# Reviewing an antibody Fv against an RlpA-like barrel protein

A leucine flanked by two glycines marks this site on the RlpA-like protein double-psi beta-barrel domain-containing protein from Hymenoscyphus. The binder was an antibody Fv, with heavy (HC) and light (LC) chains each numbered sequentially. All structures and outcomes here were computed, and none was measured.

Target: MQFPECILATLALSLPLASAFSGKATFYEPNGLGSCGQQLTADSGTVALSRSHDGNCGRTVRVNLNGRSVTAKVADACSGCVSDGIDLTKSKFLELGGNTGTASLSVSWDFV

Starting design: VH: QVQLLQSGAELVRPGSSVKISCKASGYSFTWYAMHWVKQRPGQGLEWIGQIMLFNGETHYNGNFRDKATLTADKSSSTAYMHLSSLTSEDSAVYFCARQDGGGGMLKYWGQGTLVTVSA VL: DIQMTQSPASLSVSVGETVTITCRASENIGNSLIWYQQKQGKSPQLLVYAADKLADGVPSRFSGSGSGTQYSLKINSLQSEDFGSYYCQHSKQIPLTFGAGTKLEIK

Backbone model:
């Protein structure tokens, strides 16, 4: 009961959105311009989404696997992604628990 | 199907300006950057610049920084290029082209707009 | 800026011949190299991307190769519809730049 003045901000947090997306996460190593127009590298901390998630350049997604959580900025279109599949820059894929021998991870994700 | 439809040919005088339009259809307009390319008669391709449609940010070839201005109208899915202070060196076909992922390729091109600057 | 040096500037060949067009980047661009075909009076068309991947609908007589700073476009058994101009382009960074082009003419 000693710090009531800061409580107002804690309830503005998350809201109960619809269920998160589920899909396969792969990685790639961009070395040039992505579809949003930004110069990308394997360390850009970005994600490519399928065309079913068009119009989301510049938004941030949160990707969850096995208690791990990473964020990535949408910066590219993934032509090989199906539905809710995502393609993470290599650094984010590794951070989530993948390695270069991992074909894909089964993840949940949503926009934040 | 993706389509980029450009405005018609322009015949203009030196010192004037022109605004070329590129209307996009068949995709989410803000998902891809739009590029502009110049081709003088019998010459090669020259990159003018890009507009990142999701945030409006622009980047120019240094040769065009004082010549070209790129804008867009998201509500009509139309990109624009304004060319100012026209000279005979600006007589060319101008293309809009949509960038795609997978290496920054210009996958879809407009039909081109001929600009003729004639005294 | 990354400069693209393309050669030859023009080439006069017959149907059925094999053609190689080269492109050199002034610095390492990895696989961020694209080839376009442009027929007279038309817009450029994507031919090869990522240095060696054929765009959809491009005949297998076309192939791209190279890495680092040296790239080639090869056309095996040239067909009459292959005459026109060819351009390389890098997409590594801004500004994007094109090679000067290769005009492929019928002999």

At the start, that leucine, target L33, lay against HC Q99, LC I94 and LC L96. HC W31 and F54 covered the neighbouring surface around target C57. Each variant was built on and compared with the best design so far, called the template.

## 1. HC G101S and LC D52S

With HC G101S and LC D52S, predicted binding was improved, and both entered the template. In CDR-H3, G101 had only grazed target S35, D76 and A77, whereas serine rested against A77 and hydrogen-bonded to its backbone. LC position 52 had no lasting target contact either way. The serine at HC 101 offered the visible explanation, but neither mutation was tested alone.

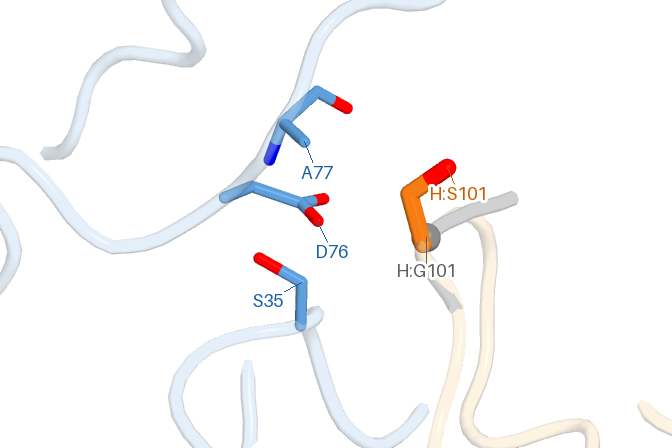
HC G101S beside target S35, D76 and A77, with the old side chain gray, the new one orange and target residues blue. Here and below, any dashes link polar atoms that lie close in one sampled model; the text counts only contacts that most of the models share.

## 2. HC D100G

HC D100G came out ahead in the prediction and was kept. The aspartate had formed a salt bridge with target R51 in the starting design, but by now merely brushed G34 and S35. With glycine, the HC G102 backbone bonded to target D76, while HC Q99 and S101 lost their bonds to the backbone of target L33 and A77, respectively. Shedding an unpaired charge may have let the loop settle better.

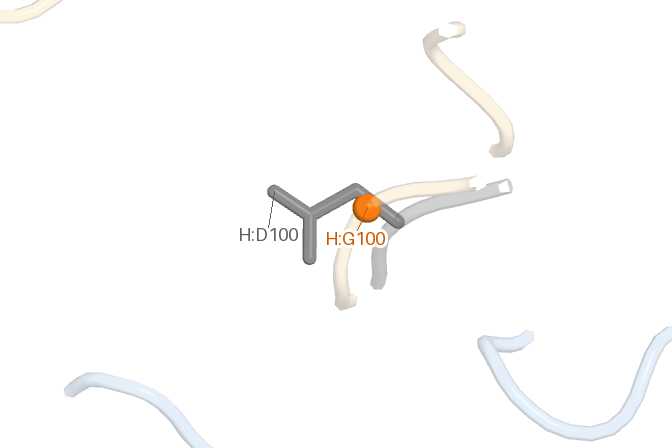
HC D100G, with no target residue near enough to draw.

## 3. HC T30H and W31L

Together, HC T30H and W31L were predicted to impair binding severely. In CDR-H1, W31 had bonded through its backbone to target S35 and covered C36, L49, D54 through C57, V74, D76 and A77. Leucine reached only G55, and H30 made no stable contact. HC Y32 shifted from target S35 and A77 to G55. Losing the broad indole ring was the likely cause, though T30H may have contributed.

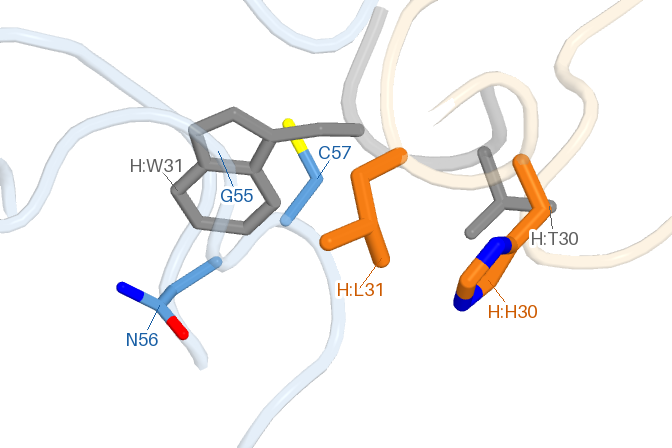
HC W31L and T30H near target G55, N56 and C57, with the old binder laid onto the new pose.

## 4. HC Y32F

HC Y32F left predicted binding essentially unchanged, so tyrosine stayed. Both rings lay against target S35 and A77, suggesting that the hydroxyl added little.

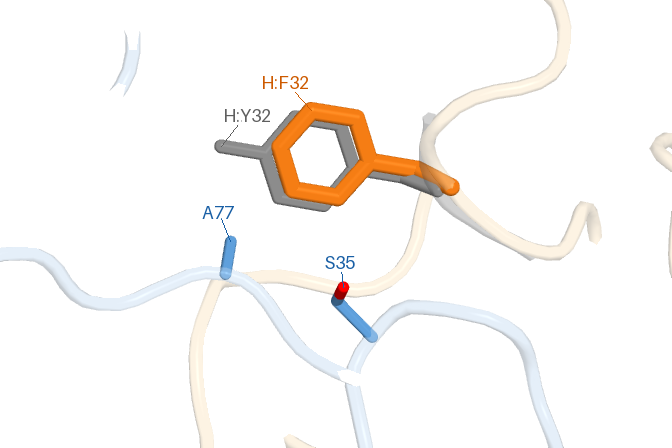
HC Y32F beside target S35 and A77.

## 5. HC S101I and LC G30S

The variant carrying HC S101I and LC G30S fell far behind in the prediction. Isoleucine extended the contact from target A77 to S79, and LC S30 hydrogen-bonded to target N31. However, HC W31 lost target C36, and HC G102 lost its bond to D76. A branched side chain may have displaced CDR-H3, but the two effects could not be separated.

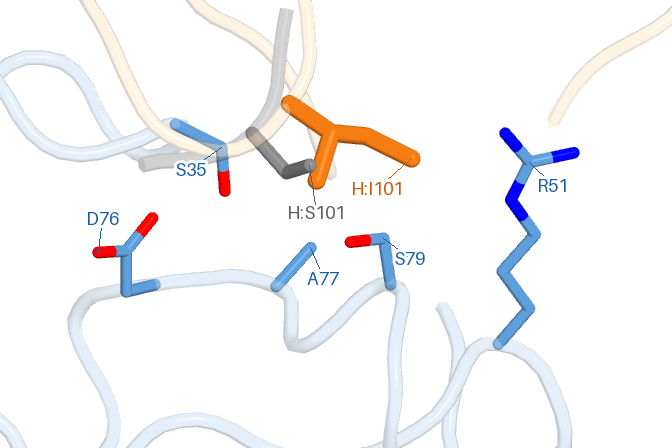
HC S101I with target S35, R51, D76, A77 and S79.

## 6. HC F54R

HC F54R was predicted to bind much more weakly. The CDR-H2 phenylalanine had covered target C36, Q38, C57 and G58, a largely uncharged patch that plausibly suited a ring better than a flexible cation. The variant could not be docked reliably, leaving its contacts unknown.

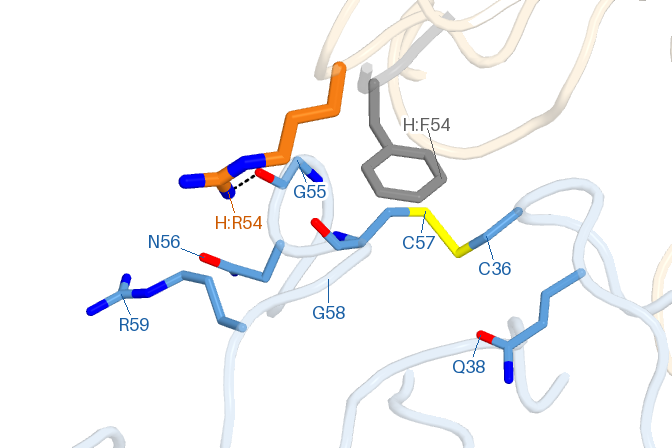
HC F54R with target C36, Q38 and G55 through R59.

## 7. HC G100R

Predicted binding was reduced by HC G100R. Glycine had skimmed target S35, and arginine added only a glancing contact with S79. Since glycine had also beaten aspartate, this position seemed to prefer flexibility or small size to either charge.

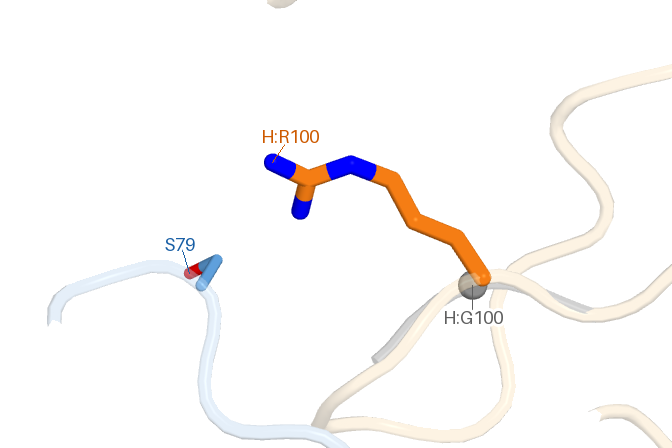
HC G100R near target S79.

## 8. HC H35Y and S101R

Combining HC H35Y with S101R sharply reduced predicted binding. H35 had sat at the edge of target L33, and S101 against A77. Both replacements were larger and may have crowded the interface, but the pose was too uncertain to assign blame.

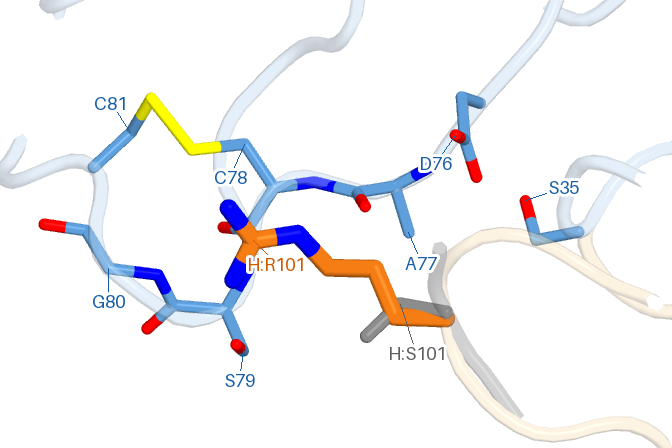
HC S101R laid onto the earlier design's pose, with target S35 and D76 through C81.

## 9. HC W31Y

HC W31Y came out behind in the prediction. Tyrosine retained target D54 through C57 and A77, but gave up C36, L49, V74, D76 and the bond to S35. HC Y32 also lost target A77. A single ring apparently could not span the surface that tryptophan covered.

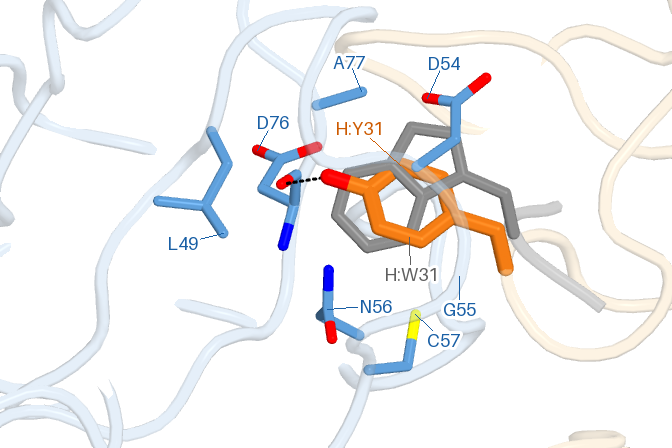
HC W31Y with target L49, D54 through C57, D76 and A77.

## 10. HC W31F

HC W31F was predicted to bind more weakly. Phenylalanine preserved the backbone bond to target S35, and HC S28 gained one to G55, but the ring missed L49, G55, N56 and V74. Both smaller aromatics had thus lost hydrophobic L49 and V74, pointing to the reach of the indole as its advantage.

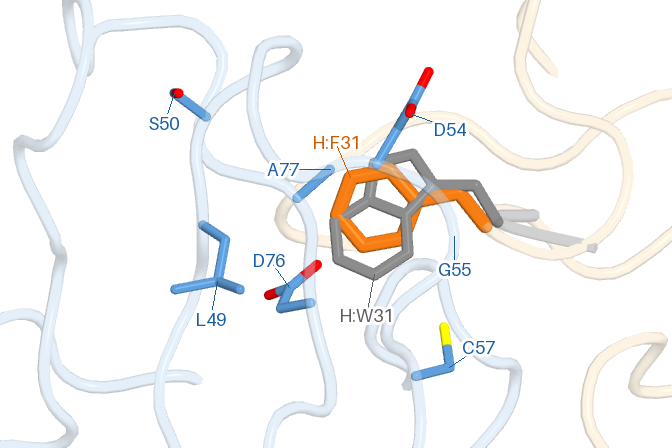
HC W31F with target L49, S50, D54, G55, C57, D76 and A77.

## 11. LC K92S

LC K92S made no real difference to predicted binding and was not adopted. In CDR-L3, lysine's contact with target N31 gave way to a bond from the serine backbone to Q39. The positive charge appeared dispensable.

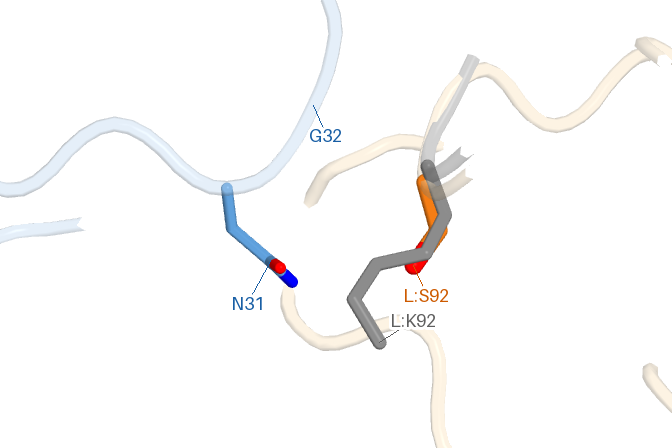
LC K92S beside target N31 and G32.

## 12. HC Q99K

With HC Q99K, predicted binding was greatly reduced. Glutamine had bonded to the backbone of target G34, whereas lysine bonded to and leaned on L33. Backbone bonds from HC W31, G102 and G104 to target S35, D76 and L33, respectively, all disappeared. The longer, charged side chain probably unsettled both loops.

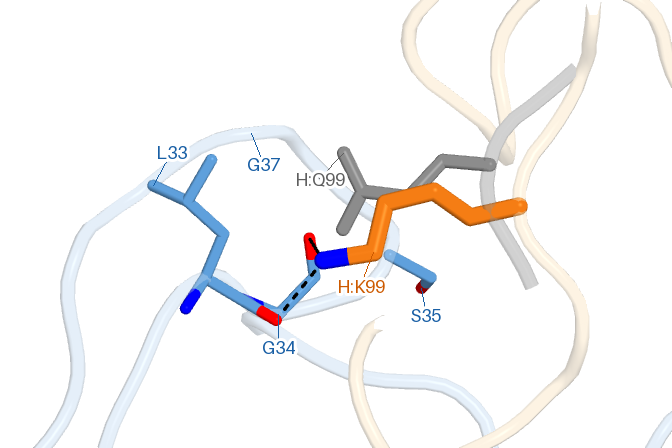
HC Q99K with target L33, G34, S35 and G37.

## 13. LC S91G

LC S91G was predicted to improve binding and joined the template. Its backbone bond with target L33 survived, and HC Q99 regained its own bond to the L33 backbone. Removing the side chain may have let the two chains close more snugly around the leucine.

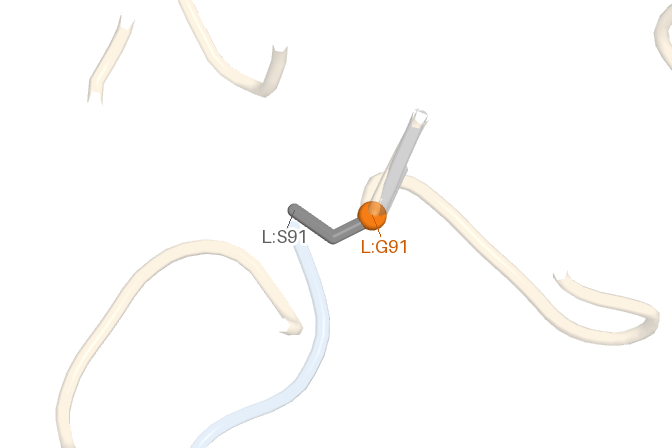
LC S91G, with no target residue close enough to show.

## 14. HC template retained, LC K92Y

LC K92Y was predicted to impair binding. Lysine now only brushed target N31, G32, L33 and Q39, while tyrosine settled against N31. These contacts did not explain the loss.

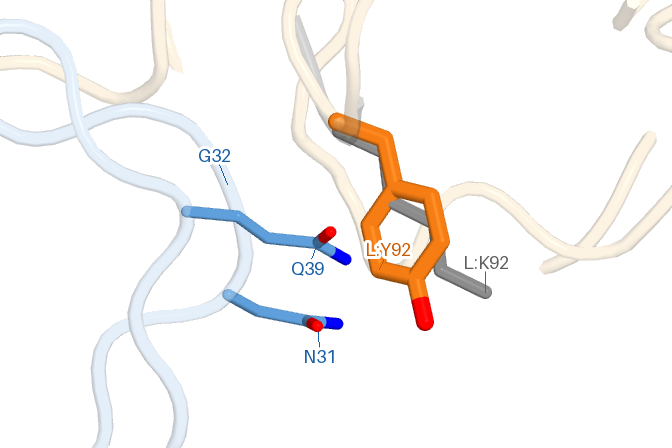
LC K92Y with target N31, G32 and Q39.

## 15. HC G103N

Predicted binding was about the same with HC G103N, and glycine remained. Both residues bonded backbone to backbone with target L33, an interaction that needed no side chain.

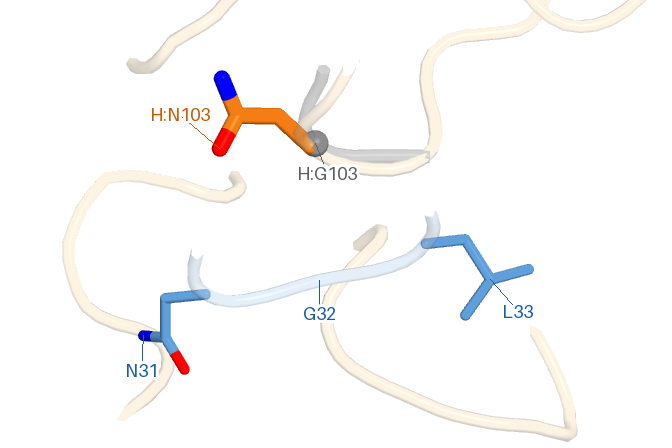
HC G103N beside target N31, G32 and L33.

## 16. HC Q99A and LC K92Y

HC Q99A with LC K92Y came out far behind in the prediction. Alanine touched target S35 but lacked glutamine's bonds to the L33 and G34 backbone, and HC W31 lost C36 and its bond to S35. LC Y92 again met target N31. K92Y alone had cost less, which suggested that removing the amide did further harm.

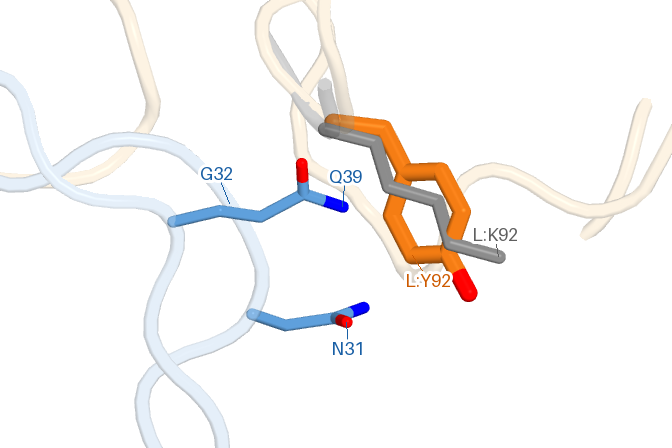
LC K92Y in the double variant, with target N31, G32 and Q39.

## 17. HC Q99R

HC Q99R was predicted to bind far more weakly. Arginine kept both bonds to the target L33 and G34 backbone and also pressed against L33, yet HC W31 lost C36, D76 and its bond to S35. That bond had vanished with lysine and alanine too, so glutamine's particular size and neutral amide may have kept CDR-H1 seated.

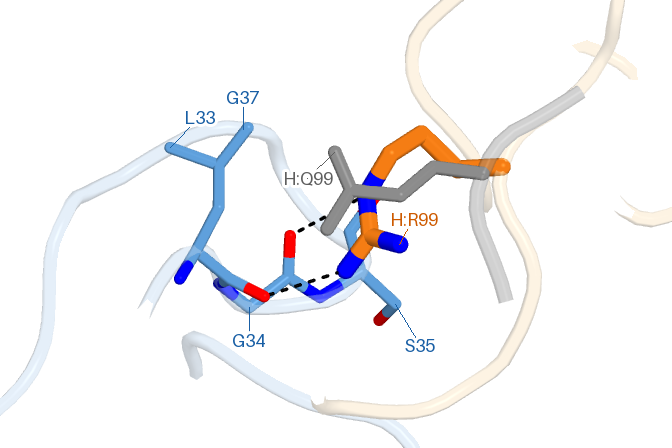
HC Q99R with target L33, G34, S35 and G37.

## 18. LC I94P

LC I94P left predicted binding effectively level and was not kept. Proline, like isoleucine, offered a nonpolar surface to target L33. New contacts elsewhere, including a bond from LC Q93 to target Q39, brought no clear benefit.

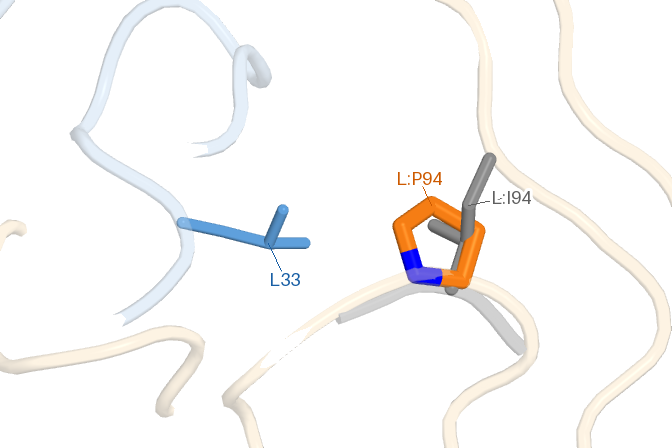
LC I94P beside target L33.

## The final design and what the site favors

The best design was variant 13, carrying HC D100G and G101S with LC D52S and S91G. It had a confidently modelled interface and was predicted to bind much more tightly than the start.

Final design: VH: QVQLLQSGAELVRPGSSVKISCKASGYSFTWYAMHWVKQRPGQGLEWIGQIMLFNGETHYNGNFRDKATLTADKSSSTAYMHLSSLTSEDSAVYFCARQGSGGGMLKYWGQGTLVTVSA VL: DIQMTQSPASLSVSVGETVTITCRASENIGNSLIWYQQKQGKSPQLLVYAASKLADGVPSRFSGSGSGTQYSLKINSLQSEDFGSYYCQHGKQIPLTFGAGTKLEIK

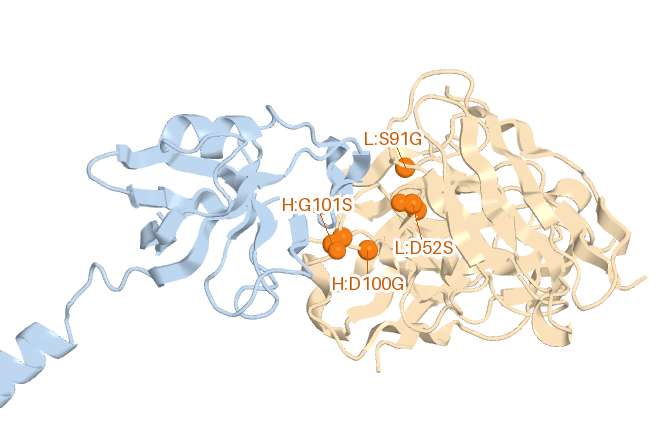
The whole final complex, with the target pale blue, the binder pale orange and side chains that differ from the start as orange spheres.

The predictions favored tryptophan at HC 31, reaching target L49 and V74, and phenylalanine over arginine at HC 54, against target C36, C57 and G58. Either tyrosine or phenylalanine served at HC 32. Around target L33, they favored glutamine at HC 99 to bond with the exposed backbone, with nonpolar cover from LC 94 and 96. Backbone bonds from HC 103, HC 104 and LC 91 completed that grip.

Small residues did best nearby: glycine at HC 100 and LC 91, and serine at HC 101, though that position was only ever mutated alongside another. The predictions argued against smaller rings at HC 31, positive charges at HC 54, 99 and 100, tyrosine at LC 92, and any new contact that came at the cost of HC W31's fit.